The target is a MerR-like helix-turn-helix DNA binding domain protein.

Target sequence: MFGDQMGKETRIGKRNPNRYFFLDGVPHKKLQINRGADTLLAWNYIERKRVAYVWSVAKRNMQAAFLSKDVRRMLNRHRNSLHLYIHEQQIKTPFKTYSLDGEFRPGMYLWSEKDILDLHELLVNRGYGRKRKDGLPPASRLPSRAELLAMMRNDVVLYTKTKDGNFTPVWQENDW

Starting minibinder sequence: MSEFEEFDEIDREIDEFEKVMNELYKEYMKKAKEFVDYVKKKFGLSDKQAKYLMDFLEYQFMEFYEDLFDLLF

In silico complex, binder last:
């Protein structure tokens, strides 16, 4: 996984230096992508923050995704909780990015909206956030599904326009 | 012109940071593996317990990297 040849081989036949692209007129820098091209981590030069996208089978396009820190903030979970849910296979493992262009970079989980909603349903089914009628305190506060959906929409701009049938960035910017 | 200069500066800073973090990641994972092997032998961990610990240590670095990037950029 670390700096292996797979990243280079994936890019050999498409030697456009895709370090940069425009999405709806906004310049971006590619940071990380996996071999299947179903994840993208990028830097938005205008908003000055990282943005993430993952392939959605159901929607047949790239959908906005979240970093683990965003997920634990939205679900009011401690730093280590997400690892536990993933390690014990309580949820589907989110997409994981890897290095671009053969450089080693630490991989990052990119959580789809579905991944987050599935985790939320797990926590609700375990009684998190629910006040108990017998007087026991709730394990911790958990947002409602409606609150969670609102947080995801406020933090993420869905970038998929009506591009029928296909996906992925179509833009390159020449190097200086 | 000034727009290109701003993007070029941030681009170089991000690339340099990523290069340094890649090297740090390699060293961290090497030391983490050595530590897990030591703890596994010393405390009699099962293969599952050792794998959990190794995954946990990698996850700590991933969270550290996420936080540090946001602090710096």
């Amino acid at each position: 996984m670390f700096g292996d040849q797979m990243g280079k081989e994936t890019r050999i036949g498409k030697r456009n230096p895709n370090r940069y692209f425009f999405l709806d007129g906004v310049p971006h820098k590619k940071l990380q992508i996996n071999r299947g091209a179903d994840t993208l981590l990028a830097w938005n030069y205008i908003e000055r923050k990282r943005v993430a996208y993952v392939w959605s089978v159901a929607k047949r396009n790239m959908q906005a995704a979240f970093l683990s820190k965003d997920v634990r903030r939205m679900l009011n979970r401690h730093r280590n909780s997400l690892h536990l849910y993933i390690h014990e296979q309580q949820i589907k493992t989110p997409f994981k990015t890897y290095s671009l262009d053969g450089e080693f970079r630490p991989g990052m989980y990119l959580w789809s909206e579905k991944d987050i909603l599935d985790l939320h349903e797990l926590l609700v089914n375990r009684g998190y956030g629910r006040k108990r009628k017998d007087g026991l305190p709730p394990a911790s506060r958990l947002p409602s599904r409606a609150e969670l959906l609102a947080m995801m929409r406020n933090d993420v701009v869905l970038y998929t326009k009506t591009k029928d049938g296909n996906f992925t960035p179509v833009w390159q910017e020449n190097d200086w | 012109m000034s727009e290109f200069e701003e993007f070029d500066e941030i681009d170089r800073e991000i690339d340099e940071f990523e290069k340094v973090m890649n090297e740090l990641y390699k060293e961290y994972m090497k030391k983490a593996k050595e530590f897990v092997d030591y703890v596994k032998k010393k405390f009699g961990l099962s293969d599952k317990q050792a794998k959990y610990l190794m995954d946990f240590l990698e996850y700590q670095f991933m969270e550290f990297y996420e936080d540090l990037f946001d602090l710096l950029f």

All structures and effects on binding described here are computed predictions, and none has been tested by experiment.

## Step 1: D11E

The substitution D11E, in the binder's first helix, ranks lower than the starting design. D11 lies against target Y20 and K29, making a hydrogen bond to the tyrosine and a salt bridge to the lysine. Glutamate still touches K29 but makes neither bond. Since the charge is unchanged, the likely problem is reach: an extra methylene moves the carboxylate out of position. The starting design remains the incumbent, the best design so far.

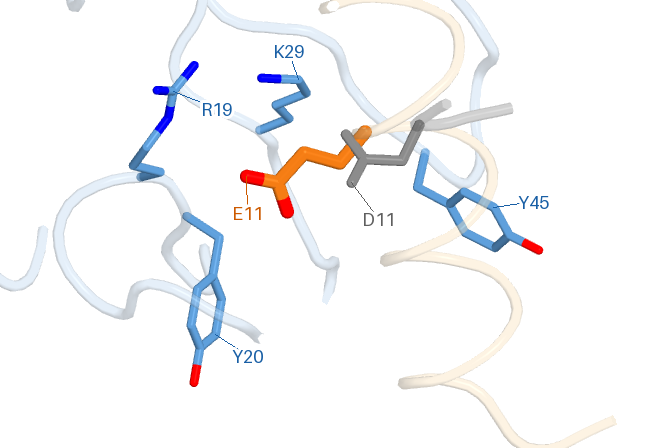
D11E with the old side chain in gray, the new one in orange, and target R19, Y20, K29 and Y45 in blue. Dashes in these pictures mark polar contacts in a single prediction; the text follows the consensus of the predictions, so the two can differ.

## Step 2: F61L

F61L, in the second helix, is predicted to be neutral. The phenylalanine ring rests on target P106, whereas the smaller leucine finds no lasting partner. Elsewhere, binder Y59 gains contact with target R79. The ring's contact with the proline thus seems dispensable, or readily offset. The incumbent keeps F61.

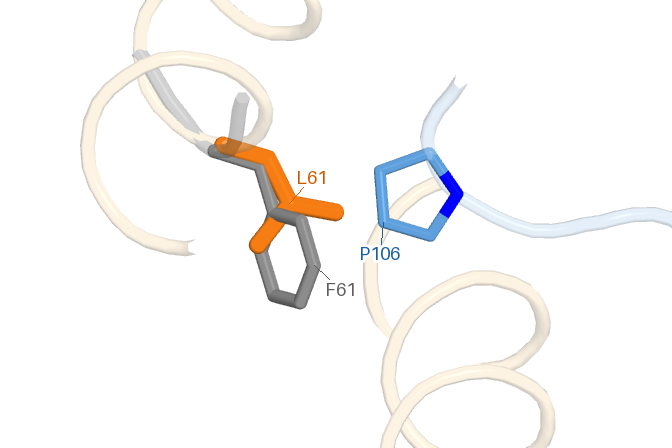
F61L beside target P106.

## Step 3: E58D

Shortening an acid in the second helix with E58D leaves the ranking about the same. Both residues form a salt bridge with target K96, perhaps because the flexible lysine can follow the carboxylate. Binder Y59 and M62 add contacts with target Y109 and M108, respectively, without evident benefit. E58 stays.

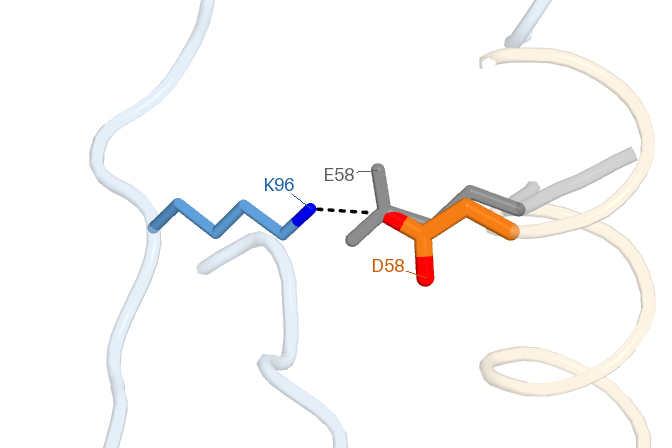
E58D beside target K96.

## Step 4: D55S

D55S, also in the second helix, is computed to be favorable. The aspartate only grazes target H83 and H87. Serine hydrogen-bonds to both histidines, and its backbone bonds to H83 as well, while binder Y59 gains contact with target R79 and Y109. A small hydroxyl that can either donate or accept a hydrogen bond probably fits this histidine pair better than a carboxylate, which is costly to strip of water. The D55S design becomes the incumbent.

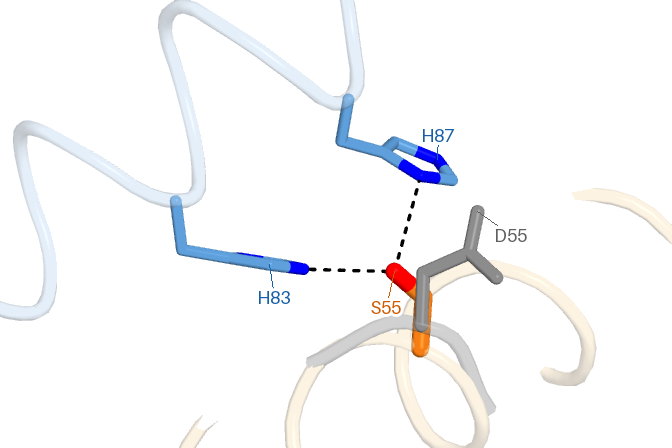
D55S with target H83 and H87.

## Step 5: D8E

Early in the first helix, D8E is predicted to be neutral. D8 lies against target R11 and forms salt bridges with it and with target R15, while glutamate merely brushes R15. Binder E66 picks up a contact with target L67. The lost ion pairs may contribute little, as is common when water competes for the charges. The substitution is not kept.

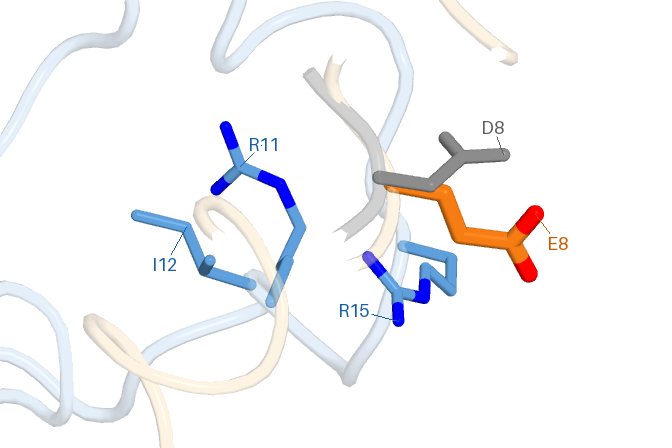
D8E with target R11, I12 and R15.

## Step 6: Y59L

Y59L, in the second helix, is predicted to be deleterious. The tyrosine spans target R79, H83 and Y109, but leucine reaches only H83. The neighbors shift too: binder F56 loses target H83, binder M62 loses target K96, and binder D67 switches its salt bridge from target R79 to K69. A new contact between binder F7 and target I46 does not compensate. The long aromatic side chain appears to cover a surface that leucine cannot, and Y59 is retained.

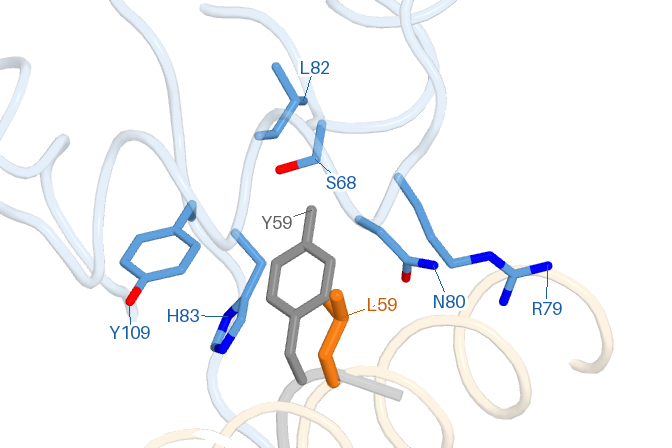
Y59L among target S68, R79, N80, L82, H83 and Y109.

## Step 7: E63M

With E63M, one turn further along the second helix, the design ranks higher. Glutamate forms a salt bridge with target R72 and touches target R79. Methionine gives up the bridge and settles against target S68 and R79. Binder Y65 also gains contacts with target Q32 and G107, and binder E66 gains a hydrogen bond to the backbone of target S68. In exchange, the backbone bond from binder S55 to target H83 disappears, as does the bridge from binder E58 to target K96.

An arginine offers a hydrocarbon stem as well as a charged tip, which may explain why a flexible nonpolar residue suits this basic patch. E63M joins D55S in the incumbent.

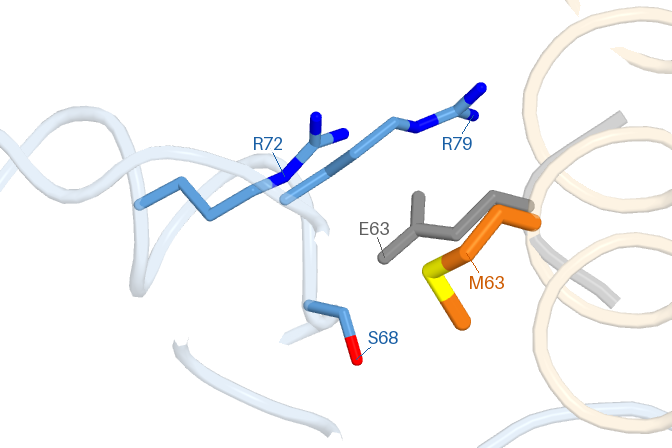
E63M with target S68, R72 and R79.

## Step 8: F4E

F4E, in the binder's N-terminal loop, ranks level with the incumbent. Phenylalanine leans on target R11 and I12. Glutamate loses I12 but stays against R11, adding a salt bridge and a hydrogen bond to its backbone. Nonpolar contact seems to be traded for polar contact of similar worth, and F4 stays.

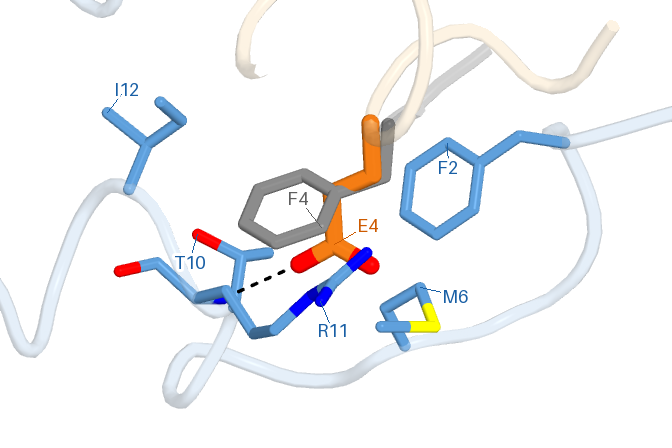
F4E near target F2, M6, T10, R11 and I12.

## Step 9: Y52N

The predicted effect of Y52N, in the second helix, is neutral. Tyrosine touches target H83 and H87, whereas asparagine touches only H87 but hydrogen-bonds to it. The bridge from binder E58 to target K96 returns, and binder F4 and F7 lose contact with target I12. These gains and losses may roughly cancel. The incumbent is unchanged.

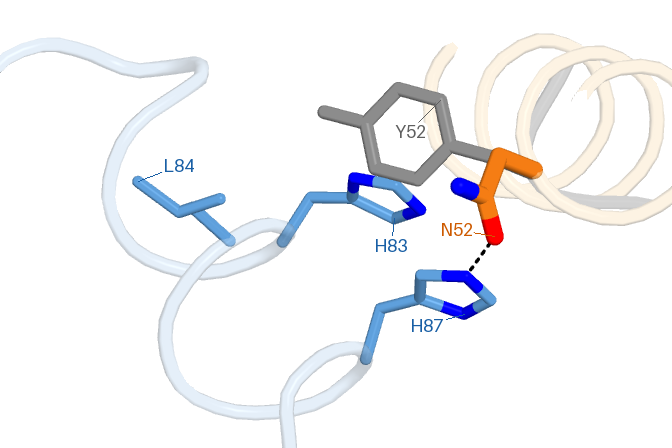
Y52N with target H83, L84 and H87.

## Step 10: Y59I

Y59I is computed to be strongly unfavorable. In the current incumbent, the tyrosine contacts target R79, H83 and Y109 and hydrogen-bonds to the R79 backbone. Isoleucine keeps H83 and Y109 but loses R79 entirely. Binder S55 also loses its hydrogen bond to target H83, and binder F4 and F7 part from target I12, although binder E58 regains target K96.

Leucine and isoleucine both fail to reach R79, suggesting that hydrophobicity alone cannot replace the tyrosine. Both remove the ring and the hydroxyl together, so the roles of those two features cannot be separated. Y59 remains.

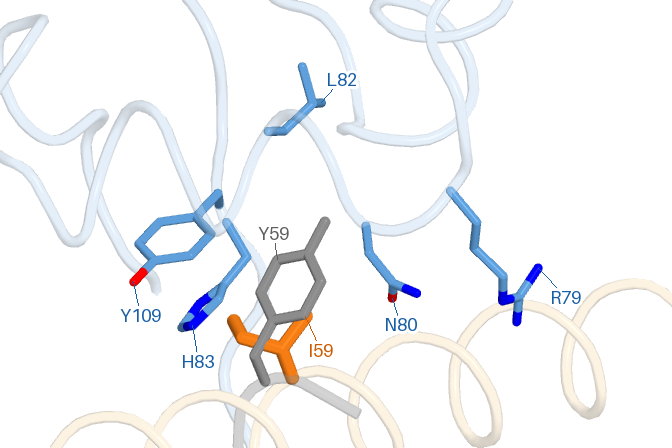
Y59I among target R79, N80, L82, H83 and Y109.

## Step 11: E6A

E6A, in the N-terminal loop, makes no appreciable difference to the ranking. The glutamate's salt bridge with target R48 is lost, and alanine makes no persistent contact. Other contacts shift both ways: binder Y25 gains target F104, for example, while binder N22 loses its hydrogen bond to target R105. The R48 bridge appears inessential, but the substitution is not carried forward.

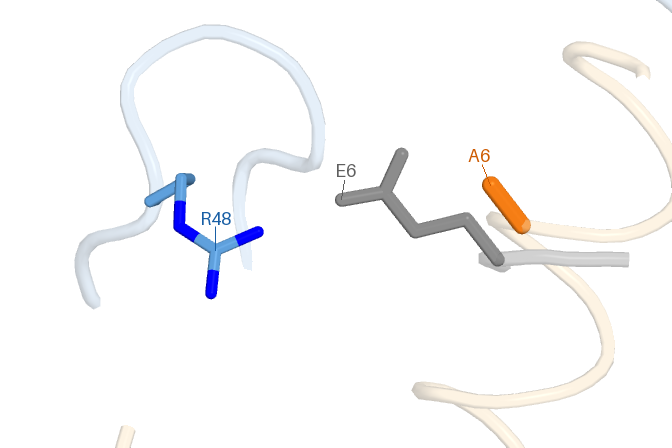
E6A beside target R48.

## Step 12: D8Q

Removing a charge with D8Q is predicted to be neutral. In this incumbent D8 pairs with target R15, while glutamine has no stable partner. Small changes elsewhere include binder F61 gaining target P106 and binder I10 losing target Y45. Together with D8E, this suggests that the design depends little on a salt bridge from position 8. D8 is kept.

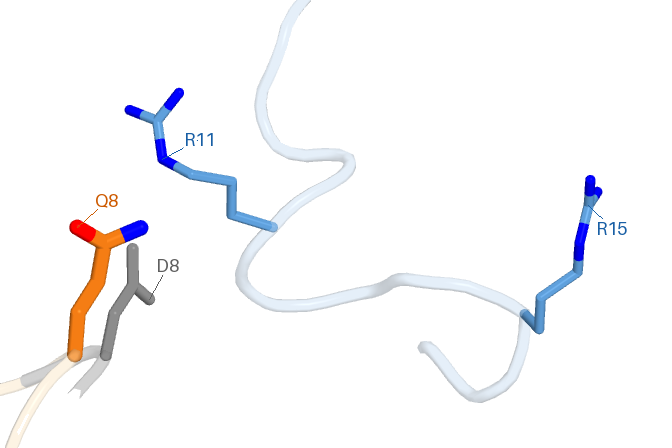
D8Q with target R11 and R15.

## Step 13: E18M

E18M, in the first helix, is predicted to be beneficial. Glutamate forms a salt bridge with target R105, whereas methionine lies against R105 and also reaches the nonpolar target L31. Binder N22 moves its hydrogen bond from target R105 to the backbone of target F104, binder Y25 gains contact with F104, and binder E58 pairs with target K96 again. Binder F7 loses target I12, and binder D15 loses its bridge to target R19.

As at position 63, methionine replaces an acid beside an arginine, and the added nonpolar contact plausibly outweighs the ion pair. The incumbent now carries E18M+D55S+E63M.

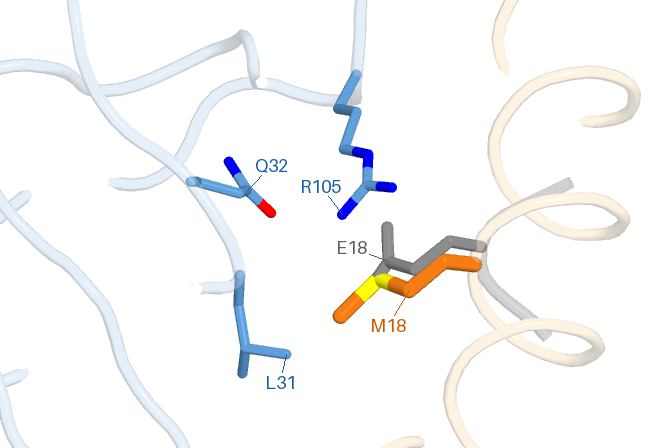
E18M with target L31, Q32 and R105.

## Step 14: E5D

With E5D the design ranks about as before. Neither acid holds a contact with the target from this loop position, which fits the lack of effect. A distant salt bridge between binder D67 and target R72 is lost at no apparent cost. The incumbent stands.

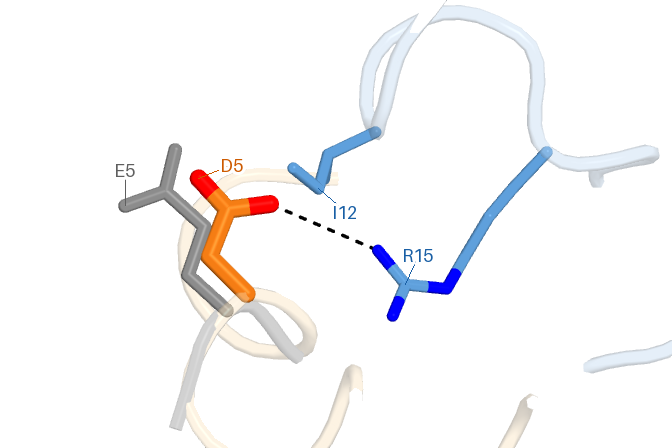
E5D near target I12 and R15.

## Step 15: E13L

E13L, in the first helix, is computed to be neutral. Neither side chain engages the target, and the only gain is a salt bridge from binder E6 to target R48. Replacing an acid with a nonpolar residue presumably helps only where there is target surface for it to cover. E13 stays.

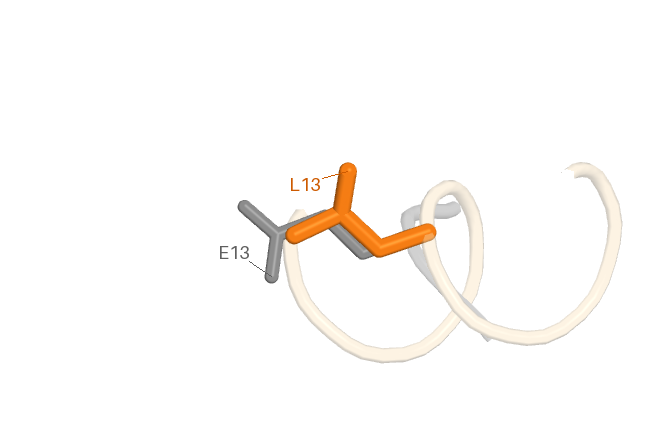
E13L, with no target residue close enough to be drawn.

## Step 16: M1E

At the binder's N terminus, M1E is predicted to be neutral. Methionine makes only glancing contact with target R11, and glutamate forms no lasting interaction despite its complementary charge. There seems to be little to lose or gain here, and M1 is retained.

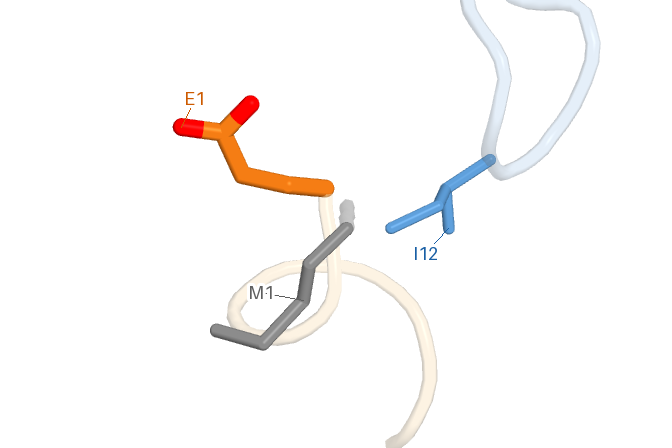
M1E near target I12.

## The final design

The best design overall carries E18M+D55S+E63M. It ranks far higher than the starting design, and its interface is predicted with confidence.

Final sequence: MSEFEEFDEIDREIDEFMKVMNELYKEYMKKAKEFVDYVKKKFGLSDKQAKYLMSFLEYQFMMFYEDLFDLLF

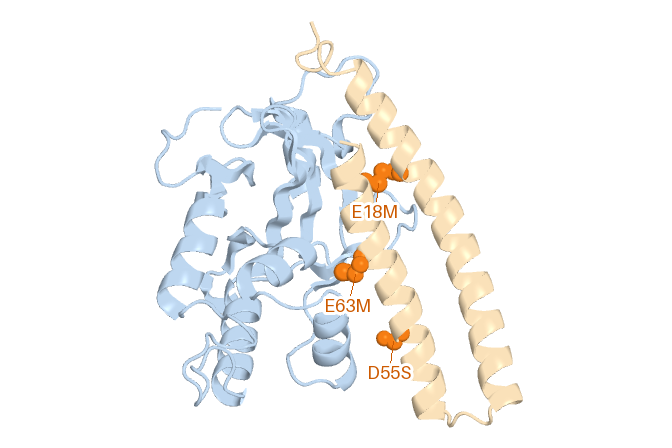
The whole final complex, with the target in pale blue, the binder in pale orange, and the side chains of E18M+D55S+E63M as orange spheres.

## What this target wants from a binder

Along the binder's first helix, the predictions favor a short acid at position 11, where aspartate hydrogen-bonds to target Y20 and Y45 and pairs with target R15 and K29 in the final model. At position 18 they favor methionine, lying between target L31 and R105. Along the second helix they favor serine at 55 for target H83 and H87, tyrosine at 59 to span target R79 and H83, and methionine at 63 against target S68 and R79.

Other contacts appear in the model but are not tested by substitution. Binder I10, I14, F69 and F73 surround target W43, binder M62 and Y65 cover the target stretch from P106 to Y109, and binder D67 and D70 pair with basic target residues.

The predictions argue against lengthening binder D11 to glutamate and against replacing binder Y59 with a branched aliphatic residue, especially isoleucine. The substitutions tried in the binder's N-terminal loop and at positions 8, 13, 52, 58 and 61 change little. Although this target surface is rich in arginine and lysine, several salt bridges appear expendable, and the predictions favor side chains that fit the local surface closely over an acid placed opposite every positive charge.